The target is a protein-tyrosine-phosphatase, an enzyme that removes phosphate from phosphorylated tyrosines. The site in play combines its phosphate-binding loop with a surrounding rim rich in aromatic side chains.

Target sequence: MVRVLFVCLGNICRSPMAEAIFRKIVDDENLSDKIHVDSAGTGSWHVGAPPHEGTRHILDEKNISYEGQIARQVHVGDWDTFDYIIAMDDQNMKDLNKIQQEDKHVVVRKLMDFVEHPKEINVPDPYFTGDFNYTYELVSNGCQHLLQHIKEQHHLN

The starting design, a helical minibinder of 89 residues: SLEEILELMLSILEKYAKSEEAKEILEEVVRLALKYAAKIAEAKGKPISDEFVIKVVEEIIKRMRDTEEDDLEKMVKEVFYELGPEFGL

Folding the sequences together gives this model.
């Protein structure tokens, strides 16, 4: 079982969007028994909340389920549980490095690191930009490349 | 309106800015807070209250007295996330 954790600042906009999209493409490729996905935030301000309404809106438009998704904070035990901890931007990476456990088996990278020629190296936070469609475009593309990477590294399908 | 936004900014500056250096920092804080509030309001299709913006600025002023954090944008964003739930954000 390959375990993937998406991380952003609040766990209401970017990382729940990535979680929902990634779960859907994993399901579409019949890999749900081999790949597990979750999301968390570096902050704790929205713990217990569902995804932001802007994230829910774009996911509803795309017919992508976010059923049961609840915001939580990332913690040191996540380095024991997950094979991949995927941040959205450079600030998320800095915050993760402050709590990172020394484990060579955990891949800690930005989502856009998996895209060869990305439009952006950081996924912008639509909480502040207001542009959930642009964030969706980047996250969707990043998730597809991430899935391809995992399939190759773990010899899936 | 622009006039109401300017009056809010000047009111905050008059109340909290004790020196020219503090005024410059506080102007940047208020400018960032108003920028983000406008974007959030646009996305939600409704205005953000002046009360929220004032509370964001007040919390940032408190943090500036208690810490040496010099990334104002990061501090503003974290305060928006912190105070957001009380205002349905």
């Amino acid at each position: 079982m390959v375990r993937v954790l998406f991380v952003c600042l609040g766990n209401i906009c970017r990382s729940p969007m990535a979680e929902a999209i990634f779960r859907k493409i994993v399901d579409d490729e019949n890999l749900s028994d081999k790949i597990h996905v979750d999301s968390a935030g570096t902050g704790s301000w929205h713990v217990g909340a569902p995804p932001h309404e802007g994230t829910r809106h774009i996911l509803d438009e795309k017919n992508i389920s976010y059923e049961g998704q609840i915001a939580r904070q990332v913690h040191v035990g996540d380095w024991d549980t997950f094979d991949y901890i995927i941040a959205m931007d450079d600030q998320n990476m800095k915050d993760l490095n402050k709590i990172q456990q020394e484990d060579k088996h955990v891949v800690v990278r930005k989502l856009m690191d998996f895209v060869e020629h990305p439009k952006e190296i950081n996924v912008p936070d639509p909480y502040f930009t207001g542009d959930f469609n642009y964030t969706y475009e980047l996250v969707s593309n990043g998730c597809q490349h991430l899935l391809q990477h995992i399939k190759e590294q773990h010899h899936l399908n | 309106s622009l006039e109401e936004i300017l009056e809010l900014m000047l009111s905050i500056l008059e109340k909290y800015a004790k020196s020219e250096e503090a005024k410059e920092i506080l102007e940047e804080v208020v400018r960032l807070a108003l920028k983000y509030a406008a974007k959030i309001a646009e996305a939600k299709g409704k205005p953000i209250s002046d009360e929220f913006v004032i509370k964001v600025v007040e919390e940032i002023i408190k943090r500036m007295r208690d810490t040496e954090e010099d990334d104002l944008e990061k501090m503003v964003k974290e305060v928006f996330y912190e105070l957001g739930p009380e205002f349905g954000l």

The binder's helix 4 lies across the target's Leu9, Gly10, Ile12 and Asp125, between Trp45 and His46 on one part of the rim and Tyr127 and Phe128 on another. Helix 2 meets the target from Tyr127 to Gly130 and also reaches Glu53. All structures and binding effects here are computed, not measured.

## Step 1: p.Ile40Ala/p.Tyr81Phe

Binder Ile40, in helix 2, rests against target Tyr127. Tyr81, in helix 4, nestles among the target's Leu9, Gly10, Ile12, Trp45, His46, Tyr127 and Phe128, with a hydrogen bond to Asp125 and a backbone hydrogen bond to His46.

The predicted effect on binding is strongly unfavorable compared with the starting design, and no reliable complex emerges. Phenylalanine lacks the hydroxyl that can bond to Asp125, while alanine offers Tyr127 much less surface. Either loss could be responsible.

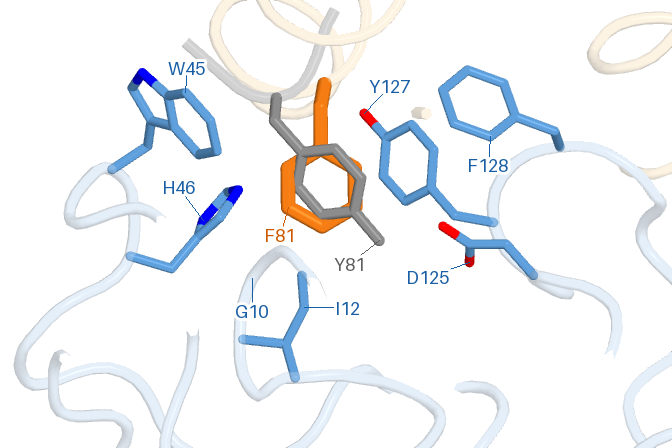
Binder p.Tyr81Phe, with the old side chain in gray, the new one in orange, and target residues including Trp45, Asp125 and Tyr127 in blue. Each close-up shows one of several predicted models, with close polar atoms joined by dashes; the discussion ignores those that don't recur across predictions.

## Step 2: p.Tyr36Asp/p.Glu82Phe

Binder Tyr36, in helix 2, leans on target Phe128, and Glu82, in helix 4, lies against target Trp45.

The computed outcome is a large loss of binding, with the binder's placement left uncertain. Aspartate may be a poor neighbor for Phe128, since it replaces a ring with a short, charged group, but the new bulk at position 82 could also contribute.

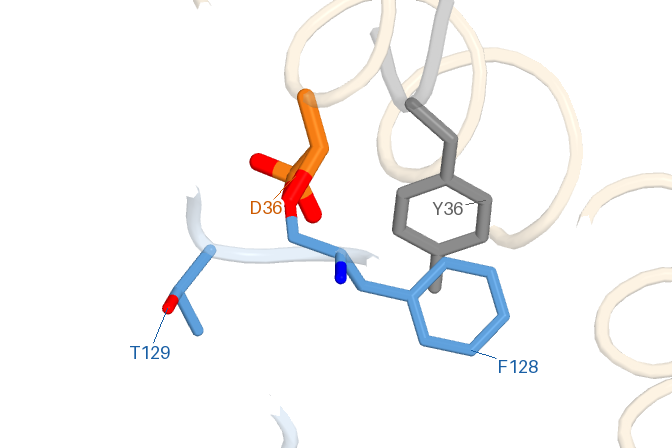
Binder p.Tyr36Asp beside target Phe128 and Thr129.

## Step 3: p.Ile40Phe/p.Gly84Phe

Both binder positions face target Tyr127: Ile40 sits against it, while Gly84, in helix 4, only grazes it.

Predicted binding by this variant falls far behind that of the starting design, and its contacts cannot be assigned. Adding large rings beside the same tyrosine plausibly overcrowds that part of the interface.

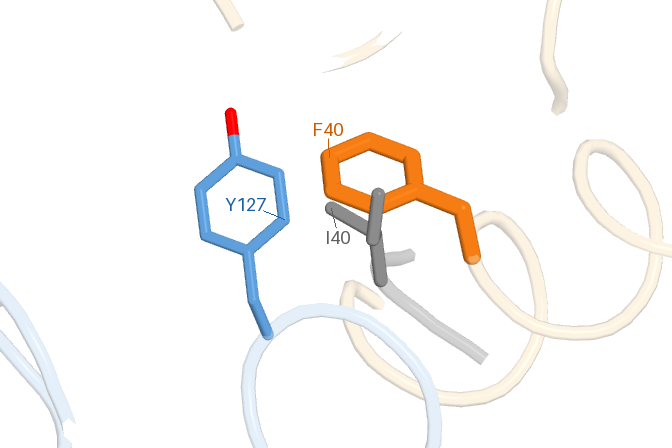
Binder p.Ile40Phe next to target Tyr127.

## Step 4: p.Glu78Asp/p.Glu82Arg

These glutamates in the binder's helix 4 both touch target Trp45. Glu78 also sits near the like charge of target Asp95.

The modelled effect on binding is sharply unfavorable, and no dependable bound arrangement is found. The shorter aspartate keeps the negative charge while perhaps losing its reach to Trp45, and arginine reverses the charge at position 82. Their effects cannot be separated.

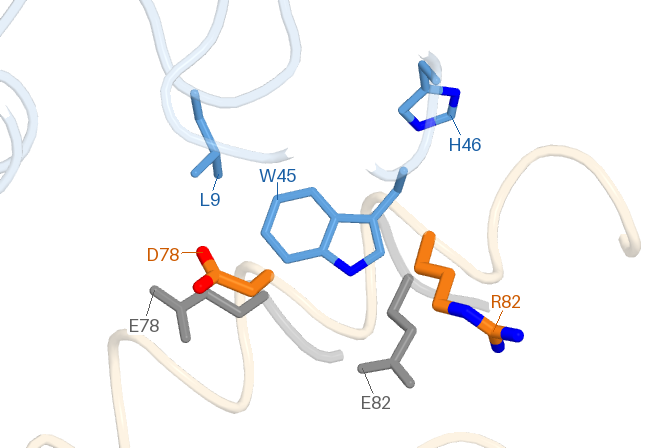
Binder p.Glu78Asp/p.Glu82Arg with target Leu9, Trp45 and His46.

## Step 5: p.Phe80Ile/p.Tyr81Leu

Binder Phe80, in helix 4, presses on target Phe128, while its neighbor Tyr81 occupies the center of the site.

The predicted outcome is a steep loss of binding, with no trustworthy structure to inspect. Both replacements are hydrophobic, but neither has a flat ring, and the leucine side chain cannot hydrogen-bond to target Asp125. Hydrophobic character alone may be insufficient at position 81.

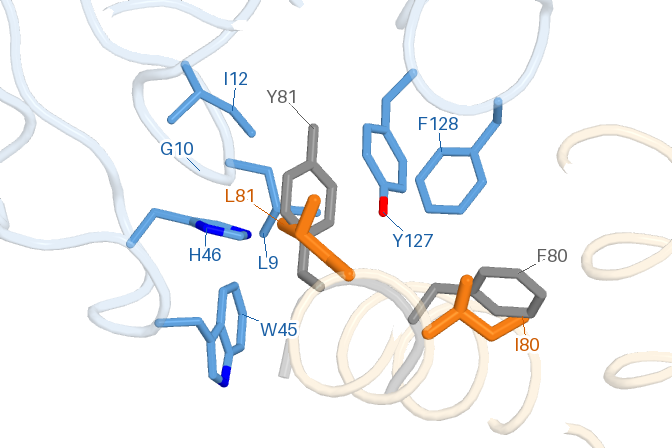
Binder p.Phe80Ile/p.Tyr81Leu among target residues including Leu9, Trp45, Tyr127 and Phe128.

## Step 6: p.Glu78Arg/p.Tyr81Ile

Binder Glu78 lies against target Trp45 and close to Asp95, and binder Tyr81 reaches the phosphate-binding loop.

Computed binding trails that of the starting design by a wide margin, and the binder finds no convincing position. Arginine could in principle ease repulsion from Asp95. Any such benefit may be swamped by putting a short, branched isoleucine where the tyrosine was.

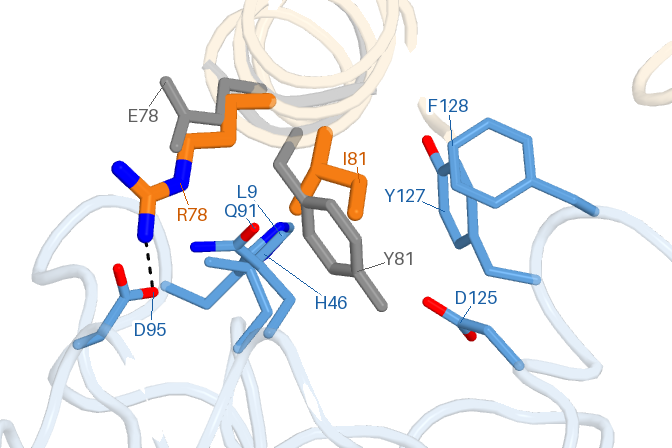
Binder p.Glu78Arg/p.Tyr81Ile with target residues including Gln91, Asp95, Asp125 and Tyr127.

## Step 7: p.Lys44Arg/p.Gly84Phe

Binder Lys44, in helix 2, forms a salt bridge with target Glu53, and Gly84 just brushes target Tyr127.

The predicted effect on binding is heavily unfavorable, leaving the new contacts unknown. Arginine preserves the positive charge, so suspicion falls on the phenylalanine, which also features in step 3. There may be little room at position 84, although that substitution is never tested alone.

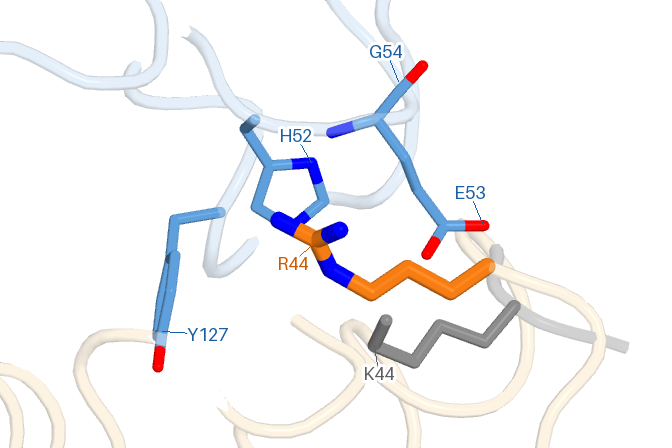
Binder p.Lys44Arg, overlaid on the earlier design's pose, near target His52, Glu53, Gly54 and Tyr127.

## Step 8: p.Ala43Val/p.Ile60Leu

Binder Ala43, in helix 2, touches target Gly130. Ile60, in helix 3, has no consistent contact with the target.

The modelled outcome is a loss of binding, so the starting design remains the best design so far. Val43 keeps Gly130 and adds target Phe132, Leu60 stays off the interface, and binder Lys74 gains a salt bridge to target Asp95. These added contacts do not explain the decline. Position 60 might affect the binder's own packing.

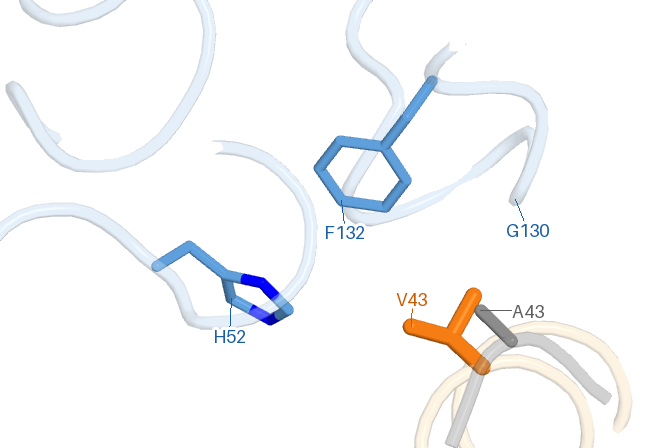
Binder p.Ala43Val beside target His52, Gly130 and Phe132.

## Step 9: p.Tyr81Arg/p.Glu82Ile

Binder Tyr81 bonds to target Asp125, and both it and Glu82 touch target Trp45.

Expected binding is far below that of the starting design, with no credible model of the complex. Arginine is long and can donate hydrogen bonds, but it probably cannot reproduce the fit of a rigid, neutral ring. Isoleucine at position 82 may add to the damage.

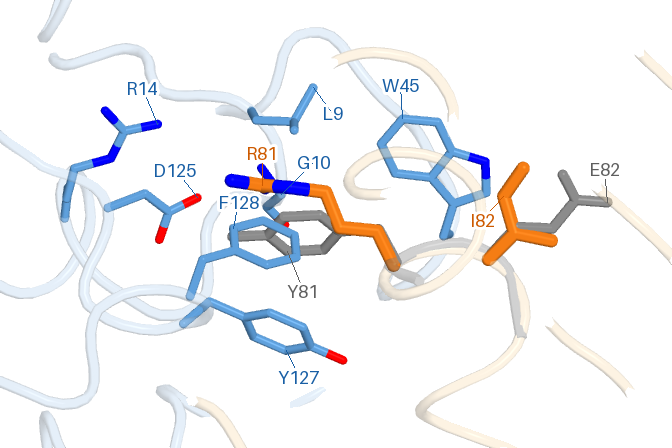
Binder p.Tyr81Arg/p.Glu82Ile, superimposed on the earlier design's pose, with target residues including Arg14, Trp45 and Asp125.

## Step 10: p.Ser11Lys/p.Pro85Ala

Binder Ser11, in helix 1, makes no lasting target contact. Pro85, in helix 4, rests on target His46.

The predicted effect on binding is favorable, and both substitutions are carried forward in the new best design so far. Ala85 touches target Trp45 as well as His46, while Lys11 remains off the interface. Proline lacks the backbone NH that helices use for hydrogen bonding, so alanine may let this stretch settle against the rim. An indirect contribution from Lys11 is also possible.

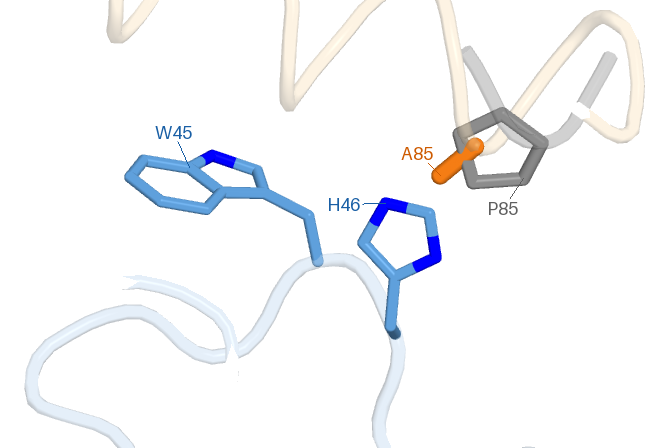
Binder p.Pro85Ala next to target Trp45 and His46.

## Step 11: p.Lys74Arg/p.Tyr81Phe

Binder Lys74, in helix 4, contacts target Gln91. Tyr81 retains its central position and now lies against target Asp125 as well as bonding to it.

The computed outcome is a major loss of binding relative to the best design so far, and the bound geometry is unresolved. Both substitutions are chemically conservative. Together with step 1, this suggests that the tyrosine hydroxyl matters, though each variant carries a second change.

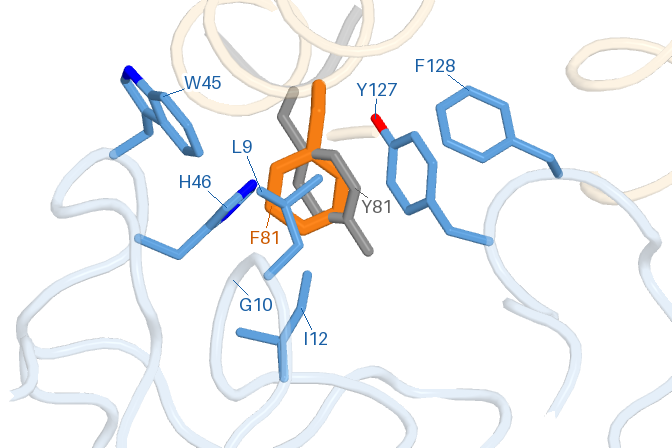
Binder p.Tyr81Phe amid target residues including Leu9, Ile12, Trp45 and Tyr127.

## Step 12: p.Ile48Leu/p.Ala85Asp

Ile48 sits in a binder loop without a regular target partner, and binder Ala85 touches target Trp45 and His46.

Predicted binding trails that of the best design so far. Asp85 touches and hydrogen-bonds to His46 but gives up Trp45, and Leu48 still has no partner. Elsewhere, binder Tyr81 loses its packing against His46, while binder Glu69 gains a salt bridge to target Lys98. The new polar contacts may not repay the lost packing on the aromatic rim.

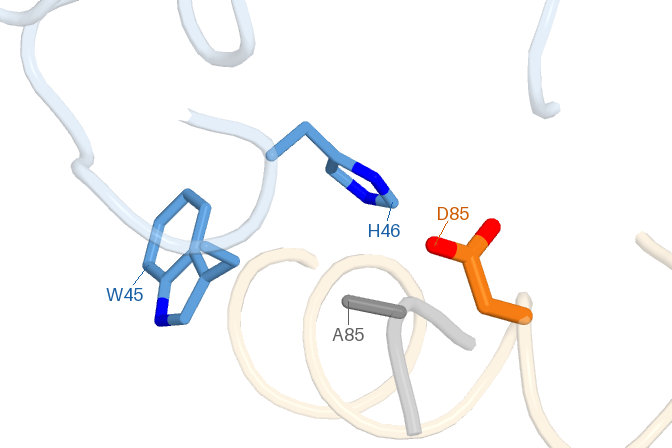
Binder p.Ala85Asp beside target Trp45 and His46.

## Step 13: p.Phe80Ile/p.Tyr81Gln

Binder Phe80 meets target Phe128, and Tyr81 fills the space between the target's phosphate-binding loop and aromatic rim.

The modelled effect on binding is severely unfavorable, and the binder cannot be placed with confidence. Glutamine offers hydrogen bonding without a ring, the reverse of phenylalanine. Position 81 seems to need both features, although isoleucine at position 80 may carry its own cost.

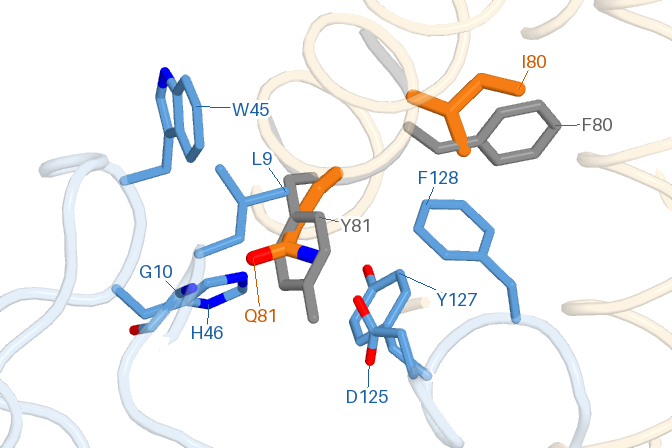
Binder p.Phe80Ile/p.Tyr81Gln with target residues including Trp45, Asp125, Tyr127 and Phe128.

## Step 14: p.Lys39Thr/p.Ala43Val

In helix 2 of the best design so far, Lys39 lies against target Phe128 and Ala43 only skims target Gly130.

The predicted outcome is a gain in binding, and both substitutions are kept. Thr39 touches target Thr129, and Val43 reaches target Phe132, a suitable partner for a small hydrophobic side chain. Yet the same valine reaches Phe132 in step 8, where predicted binding falls. The difference may lie in Thr39, the absence of Leu60 or the substitutions inherited from step 10.

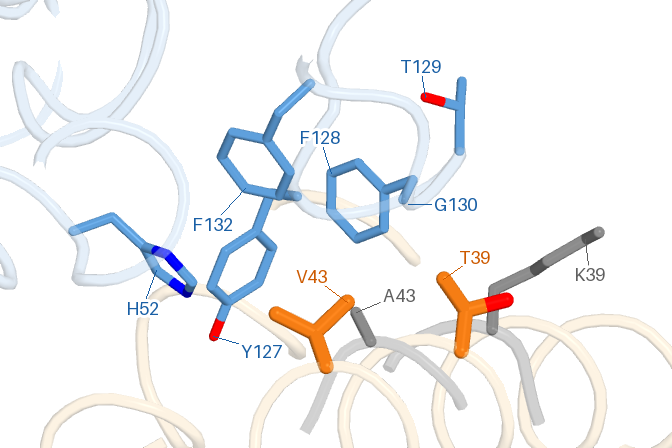
Binder p.Lys39Thr/p.Ala43Val facing target residues including Phe128, Thr129, Gly130 and Phe132.

## Step 15: p.Lys77Gln/p.Phe80Leu

Binder Lys77 and Phe80, about a turn apart in helix 4, both press against target Phe128.

Computed binding surpasses that of the best design so far, and this variant takes its place. Gln77 and Leu80 both keep contact with Phe128, and binder Ile40 now joins them. The binder also gains a contact from Lys44 to target His52 and a salt bridge from Lys74 to target Asp95. Slightly smaller side chains around Phe128 may let both helices sit closer, though neither substitution can claim the credit alone.

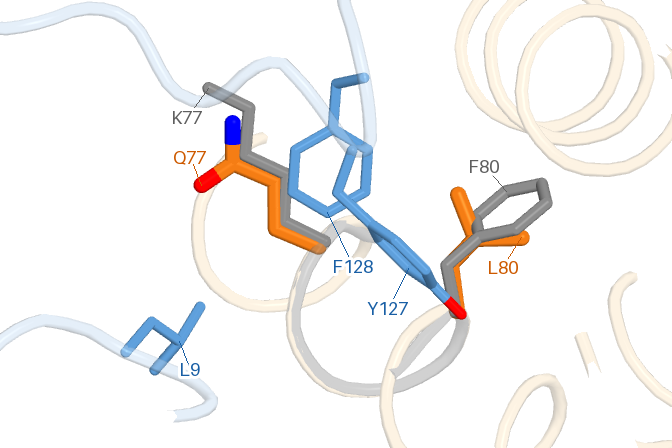
Binder p.Lys77Gln/p.Phe80Leu with target Leu9, Tyr127 and Phe128.

## Step 16: p.Ser1Gly/p.Glu14Ser

Ser1 is at the binder's N terminus and Glu14 is in helix 1. Neither engages the target consistently.

The predicted effect on binding is essentially neutral, and the pair is not kept. The new residues also stay off the interface, which probably explains why so little changes.

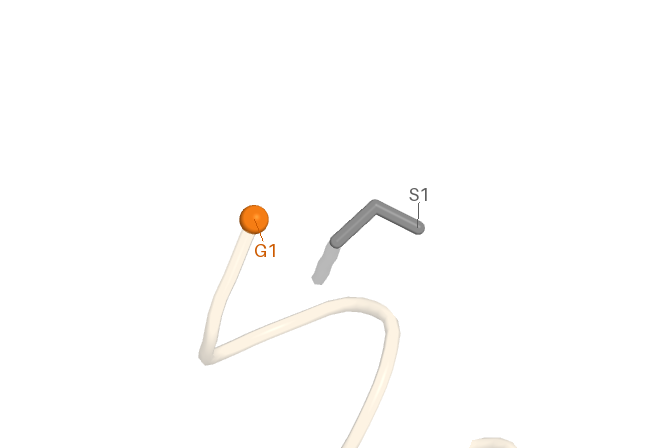
Binder p.Ser1Gly, with the old binder overlaid on the new pose and no target residue near enough to draw.

## What this target wants

The best design overall comes from step 15 and carries p.Ser11Lys/p.Lys39Thr/p.Ala43Val/p.Lys77Gln/p.Phe80Leu/p.Pro85Ala. Its predicted binding is far better than that of the starting design, and its interface is modelled with confidence.

Final sequence: SLEEILELMLKILEKYAKSEEAKEILEEVVRLALKYAATIAEVKGKPISDEFVIKVVEEIIKRMRDTEEDDLEKMVQEVLYELGAEFGL

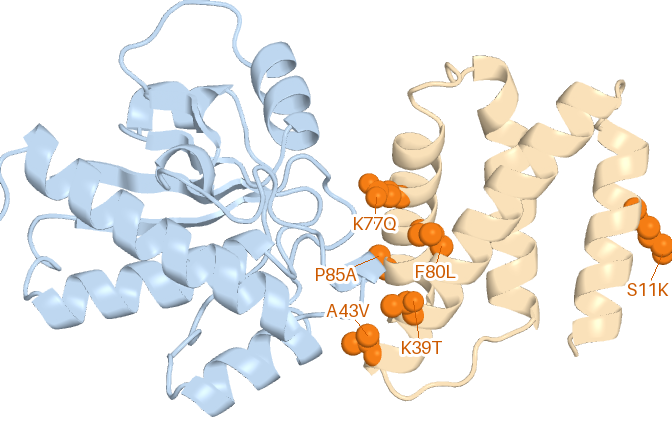
The final complex, with the target in pale blue, the binder in pale orange and side chains that differ from the start as orange spheres.

Above all, the predictions favor tyrosine at binder position 81, with its ring among the target's loop and rim residues and a hydrogen bond to Asp125. Every variant that replaces it fares far worse, though always alongside another substitution.

Around that anchor, they favor close packing on the target's aromatic residues. Binder Tyr36, Ile40, Gln77 and Leu80 surround target Phe128, while Ile40 and a backbone hydrogen bond involving binder Leu89 engage target Tyr127. Binder Glu78, Glu82 and a small, neutral Ala85 cover target Trp45, with Ala85 also touching His46. The compact, hydrophobic Val43 meets target His52 and Phe132. At the edges, positive charges on binder Lys44 and Lys74 pair with target Glu53 and Asp95, respectively.

Because the substitutions come in pairs, the warnings are tentative. The predictions disfavor variants with bulky rings at binder positions 40 or 84, aspartate at 36 or 85, isoleucine at 80, or the tested replacements for the glutamates at 78 and 82. They favor modest adjustments of size around an intact tyrosine anchor, and an extra salt bridge or hydrogen bond does not guarantee a better design.